Side-chain changes in a minibinder against a DUF550 protein

The target is a DUF550 domain-containing protein from Enterobacteriaceae.

Target sequence: MLQGSQPVSKREQVRREHAEWSDKTFGDVGPVGPLKHLSKEALEAAAEPDDLSEWADMQFLLWDAQRRAGISDGEITAAMEEKLKVNMARQWPEPKDGEPRQHLKPAPQTVPDSVISAAVNGIMATYADNAEDCREMVRTHVEQACRAAIQESGHG

Starting binder sequence: MSEEDFEFIREAFKELFEKVKKVKSRKELKEVLLENFRKVLAHKYDDPEDYIDILLVLMDVSLWLLLNFKKGVTKEEFMKYVDKKLEELKKKQ

This is the structural model for those sequences.
């Protein structure tokens, strides 16, 4: 019979250990570096969705970005509740497997706003931290998303 | 692409330079870039591949501008880079 102790949350323990490691390794930096890295990691995870190490890397990066942005769990939870209500009230087009989900809005004829947003976000990330190592991955992702959107339009 | 298409894009880059001069925050910079991309890509081009090529040019030129702006790049130097990239696009047509 095991002693009747409640384990400390493993998730929170790992999160704190990662935060300590991140502070020692990278110092006092803002959230932009982890966010740029998360964009790269999301593409890697999309290529290997069965690889748990990719999912773990994404979780670490999101936790670190949130912490460095000064966003508490209470704040993000409240924001998520509000966002969920908004999203549930919207109409969504029929999803396509392997493609980003988007809500219905007045759209440009050829290049979706999501592709434009991804391109500008990639420029802002590359510029803000001089993170040249992410530049080509962001460019490739944006190009592929744009090609897919244009081919889908012409298929009709 | 027509010569009118290239001139429209060229003029959009002139406007971008002038707006970047006035930006005071990261939020404003992002808004200026979004407005510029939306304007250029809302224009009608005949070949769907043009949208891809133009998007990539927008990314290249915009990043080049931001990286060089603090170094004091002039509008003339910026437009020389723009003209170089647009000429490369013309040759690939």
């Amino acid at each position: 019979m095991l002693q009747g102790s409640q384990p400390v949350s493993k998730r929170e323990q790992v999160r704190r250990e990662h935060a300590e490691w991140s502070d020692k390794t990278f110092g006092d930096v803002g959230p932009v570096g982890p966010l740029k890295h998360l964009s790269k990691e999301a593409l890697e995870a999309a290529a290997e969705p069965d690889d748990l190490s990719e999912w773990a890397d994404m979780q670490f990066l999101l936790w670190d970005a949130q912490r460095r942005a000064g966003i508490s769990d209470g704040e993000i939870t409240a924001a998520m509740e509000e966002k969920l209500k908004v999203n549930m009230a919207r109409q969504w087009p029929e999803p396509k497997d392997g493609e980003p989900r988007q809500h219905l809005k007045p759209a440009p004829q050829t290049v979706p706003d999501s592709v434009i947003s991804a391109a500008v976000n990639g420029i802002m990330a590359t510029y803000a931290d001089n993170a040249e190592d992410c530049r080509e991955m962001v460019r490739t992702h944006v190009e592929q998303a744009c090609r897919a959107a244009i081919q889908e339009s012409g298929h009709g | 692409m027509s010569e009118e298409d290239f001139e429209f894009i060229r003029e959009a880059f002139k406007e971008l330079f002038e707006k970047v001069k006035k930006v005071k925050s990261r939020k404003e910079l992002k808004e200026v870039l979004l407005e510029n991309f939306r304007k250029v890509l809302a224009h009608k081009y005949d070949d769907p591949e043009d949208y891809i090529d133009i998007l990539l040019v927008l990314m290249d030129v915009s990043l080049w501008l931001l990286l060089n702006f603090k170094k004091g790049v002039t509008k003339e130097e910026f437009m020389k880079y723009v003209d170089k990239k647009l000429e490369e696009l013309k040759k690939k047509q």

All structures and outcomes here are computed predictions, and none has been tested experimentally.

The first variant, F37L in the binder's second helix, is predicted to be tolerated, scoring about the same as the starting design. The binder's Phe37 spreads across the target's Ile116, Ala119, Val120 and Ile123, whereas the smaller leucine reaches only Ile116. New packing by the binder's Leu33 and Leu67 may offset this and other losses. Phe37 stays.

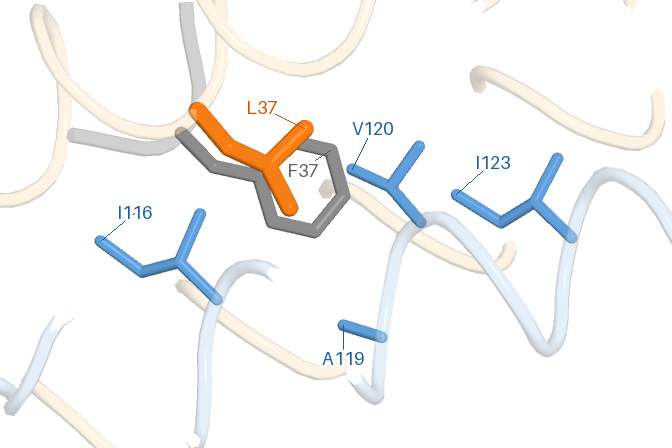
F37L beside the target's Ile116, Ala119, Val120 and Ile123, with the old side chain in gray, the new one in orange and target residues in blue. Each close-up shows one of several predicted models, with close polar atoms joined by dashes; the discussion ignores those that don't recur across predictions.

L56F, in the third helix, is inferior by the score. The original leucine lies against the target's Arg139 and Glu143, but the variant cannot be placed on the target reliably, so its contacts are unknown. A rigid ring may be hard to fit between these long side chains. The change is dropped.

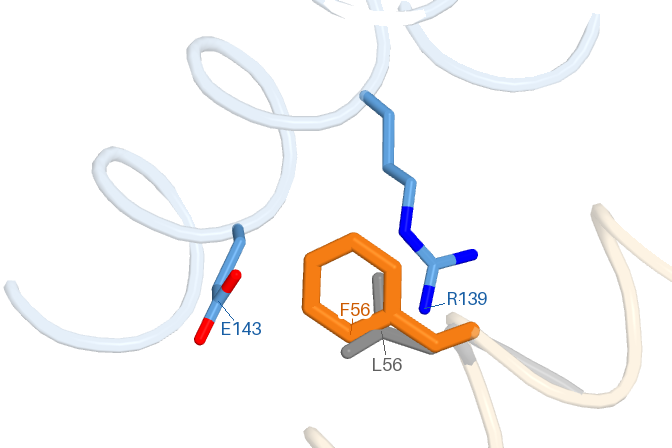
L56F laid onto the earlier design's pose, with the target's Arg139 and Glu143.

I52M, a turn earlier in that helix, is expected to reduce affinity. Isoleucine packs against the target's Arg147 and Ile150; methionine keeps Arg147 but trades Ile150 for Cys146. The binder's Phe37 and Leu63 also lose some packing, which suggests that the longer chain disturbs how the helices sit. Ile52 is retained.

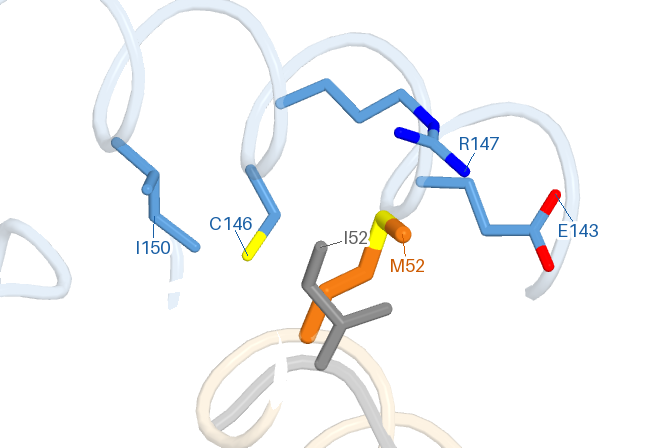
I52M with the target's Glu143, Cys146, Arg147 and Ile150.

The predicted effect of L66P, farther along the third helix, is negative. Both leucine and proline touch the target's Tyr127, although the binder's Leu63 loses its own contact with that ring. Proline lacks the amide hydrogen needed for helical hydrogen bonding, so backbone strain is a plausible cause. The leucine stays.

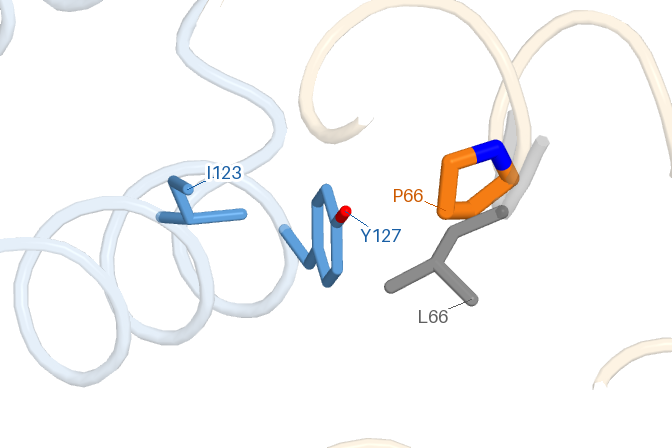
L66P with the target's Ile123 and Tyr127.

With L55E, the binder is predicted to bind more weakly. Leu55, also in the third helix, rests on the target's Val142 and Cys146, and glutamate keeps only Val142. Taking a carboxylate out of water and setting it against a nonpolar surface probably adds to the cost. This change is discarded.

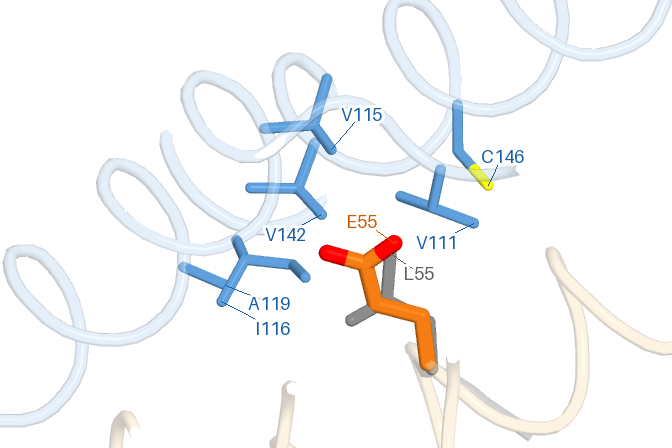
L55E among the target's Val111, Val115, Ile116, Ala119, Val142 and Cys146.

K70E, toward the end of the third helix, leaves the score essentially unchanged. The lysine only grazes the target's Tyr127, while glutamate forms a hydrogen bond with it. At the rim of an interface, such a bond may be worth little more than the bonds to water it replaces. Lys70 is kept.

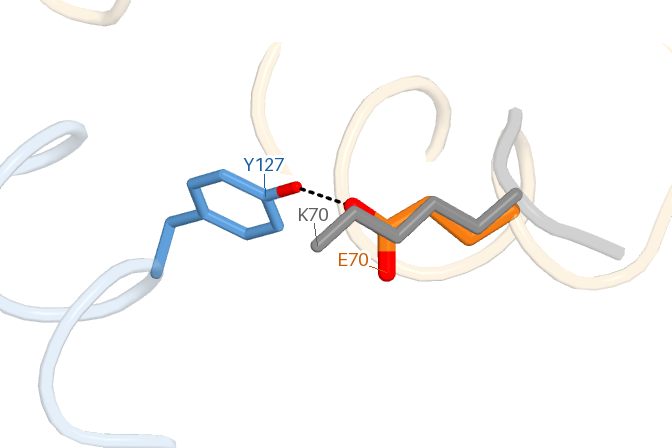
K70E with the target's Tyr127.

L29R, in the second helix, is predicted to be neutral. Leucine packs against the target's Met124 and Tyr127, whereas arginine just brushes Met124. Meanwhile the binder's Arg26 gains a hydrogen bond to the backbone of the target's Met124. That may compensate, or the leucine may contribute little. The starting sequence remains the best design so far.

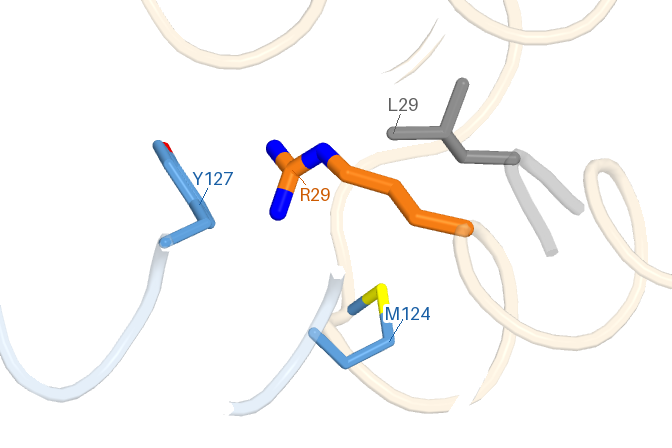
L29R with the target's Met124 and Tyr127.

E49D, near the start of the third helix, is predicted to be damaging. Glu49 forms a salt bridge with the target's Arg147, and aspartate makes no lasting contact with the target. The charge is the same, but a side chain shorter by one methylene apparently cannot span the gap. The glutamate is retained.

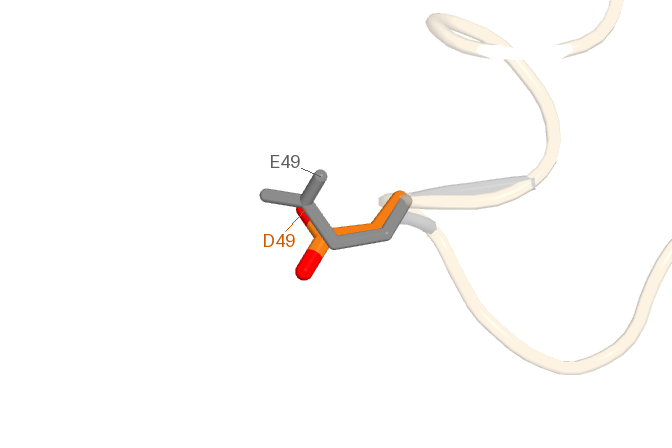
E49D, with the old binder laid onto the new pose and no target residue close enough to be drawn.

The I52F variant is inferior to the best design so far by the score. Phenylalanine gives up isoleucine's contacts with the target's Arg147 and Ile150 and settles on Cys146. The binder's Leu55 loses Cys146, and its Glu49 loses the salt bridge to the target's Arg147. The ring seems to gain its place at its neighbors' expense, and it is not adopted.

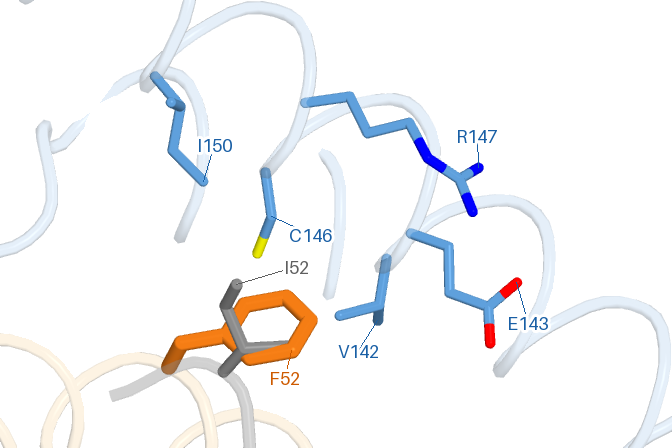
I52F with the target's Val142, Glu143, Cys146, Arg147 and Ile150.

I52S is expected to reduce affinity. Of isoleucine's partners on the target, serine keeps Ile150 but not Arg147, and the binder shifts position. The Glu49 salt bridge and the packing of the binder's Leu55 on the target's Cys146 disappear again. A small polar side chain probably offers too little support to hold this end of the helix in place. Ile52 stays.

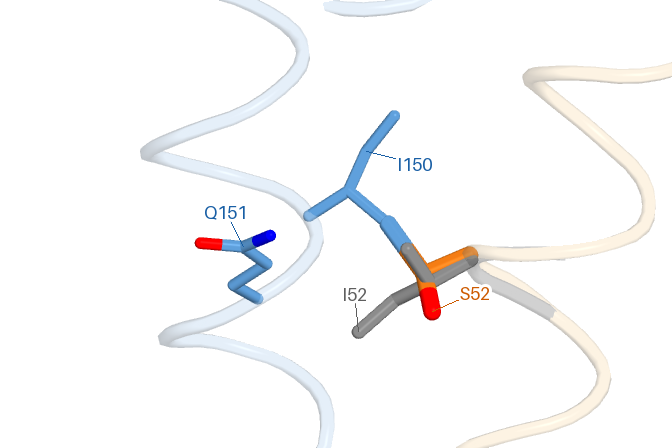
I52S near the target's Ile150 and Gln151, with the old binder laid onto the new pose.

With L63F, in the third helix, the binder is predicted to bind more tightly. Leucine touches the target's Ile123, Thr126, Tyr127 and Arg135, while phenylalanine keeps just Ile123 and Arg135. A flat ring may fit better against the isoleucine and the arginine's long side chain, and the binder's Met59 now also reaches the target's Val138 and Arg139. The hydrogen bond from the binder's Arg26 appears too, but it also occurs in several inferior variants and is unlikely to explain the gain alone. L63F becomes the best design so far.

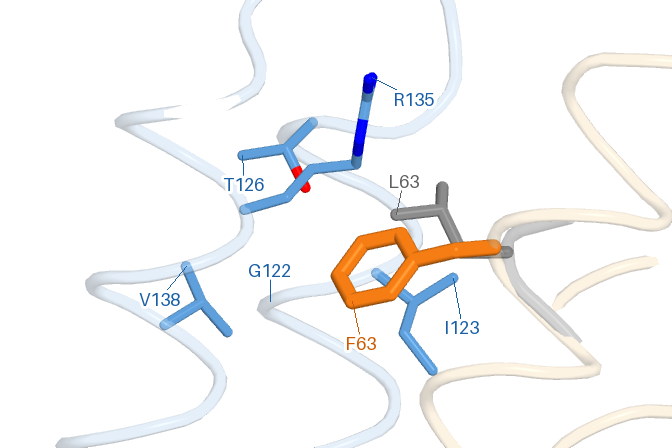
L63F with the target's Gly122, Ile123, Thr126, Arg135 and Val138, with the old binder laid onto the new pose.

K44M, added to the L63F design in the loop between the second and third helices, is predicted to be severely damaging. The lysine has no persistent target contact, and methionine only skims the target's Pro108. The contacts do not explain so large a drop, though the lysine might matter to the loop's shape or the binder's surface charge. Lys44 is kept.

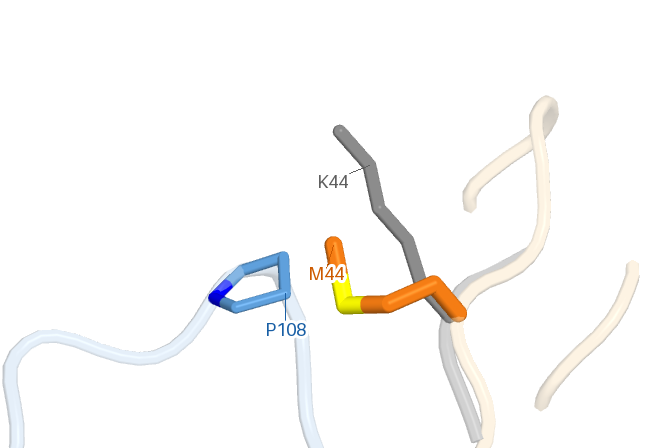
K44M near the target's Pro108, with the old binder laid onto the new pose.

The predicted effect of L56V on the L63F design is negative. Valine has the same target partners as leucine, Arg139 and Glu143, so the contacts alone give no clear reason. It is shorter and branches next to the backbone, which may mean looser packing and a less stable helix. The change is dropped.

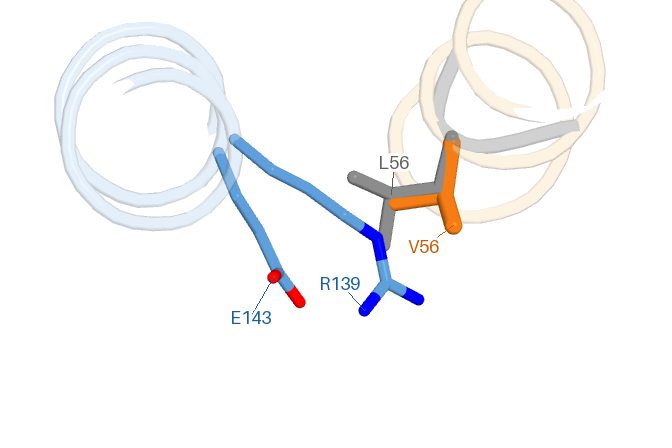
L56V with the target's Arg139 and Glu143, with the old binder laid onto the new pose.

I52V is superior to the L63F design by the score. Valine keeps isoleucine's contact with the target's Arg147 and lets go of Ile150, while the binder's distant Leu67 gains packing on the target's Ala128. Given the results with methionine, phenylalanine and serine, this site seems to suit a compact, branched hydrophobic residue, and removing a methyl group may let the helix settle better. L63F/I52V is now the best design so far.

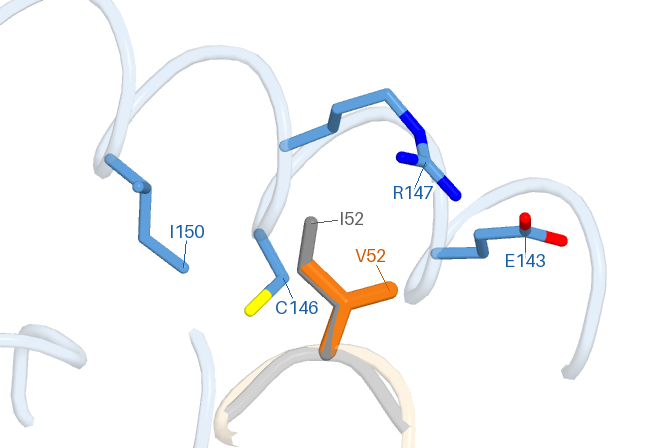
I52V with the target's Glu143, Cys146, Arg147 and Ile150, with the old binder laid onto the new pose.

L56M, made on that design, is expected to enhance affinity. Methionine preserves leucine's packing on the target's Arg139 and Glu143 and extends to Val142, although the binder's Met59 loses the target's Val138. A long, flexible chain can plausibly slip past the charged residues to the nonpolar surface beyond, where valine would be too short and phenylalanine too bulky, though each was tried in a different background. The change is carried forward.

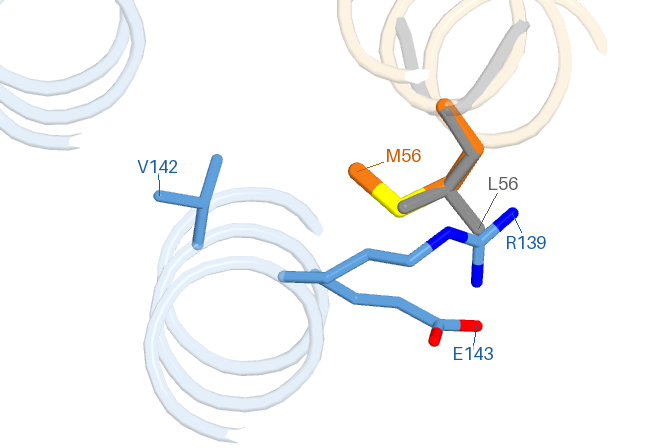
L56M with the target's Arg139, Val142 and Glu143.

The best design overall is I52V/L56M/L63F, which is far superior to the start by the score and has a confidently predicted interface. In its model, the binder's Val52 also touches the target's Cys146, and the binder's Asp60 forms a salt bridge with the target's Arg139.

Final binder sequence: MSEEDFEFIREAFKELFEKVKKVKSRKELKEVLLENFRKVLAHKYDDPEDYVDILMVLMDVSFWLLLNFKKGVTKEEFMKYVDKKLEELKKKQ

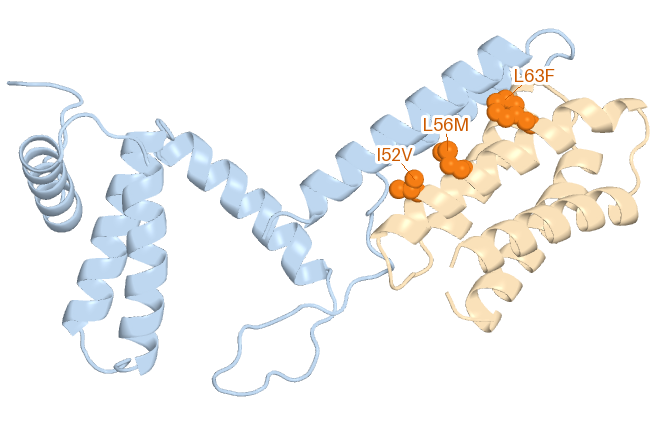
The final complex, with the target in pale blue, the binder in pale orange and the changed side chains at positions 52, 56 and 63 as orange spheres.

For this target, the predictions favor a pair of binder helices covering a largely nonpolar surface, with salt bridges at its edges. On the second helix, Leu33, Leu34, Phe37 and Leu41 together cover the target's Val111, Ile116, Ala119, Val120 and Ile123, while Arg38 pairs with the target's Asp113 and Lys30 bonds to its Asn121. Of these binder residues only Phe37 was varied, and leucine is tolerated there.

The third helix is where the predictions discriminate most. They favor glutamate at binder position 49 to reach the target's Arg147, a compact valine at 52, leucine at 55 against the target's Val142 and Cys146, a flexible methionine at 56 and an aromatic ring at 63 against the target's Ile123 and Arg135, with Met59 packed in between. Binder positions 29 and 70 accept the charged replacements tried. The predictions argue against shortening the acid at 49, a long, bulky or small polar residue at 52, a negative charge at 55, phenylalanine or valine at 56, proline at 66, and methionine in place of the loop's Lys44.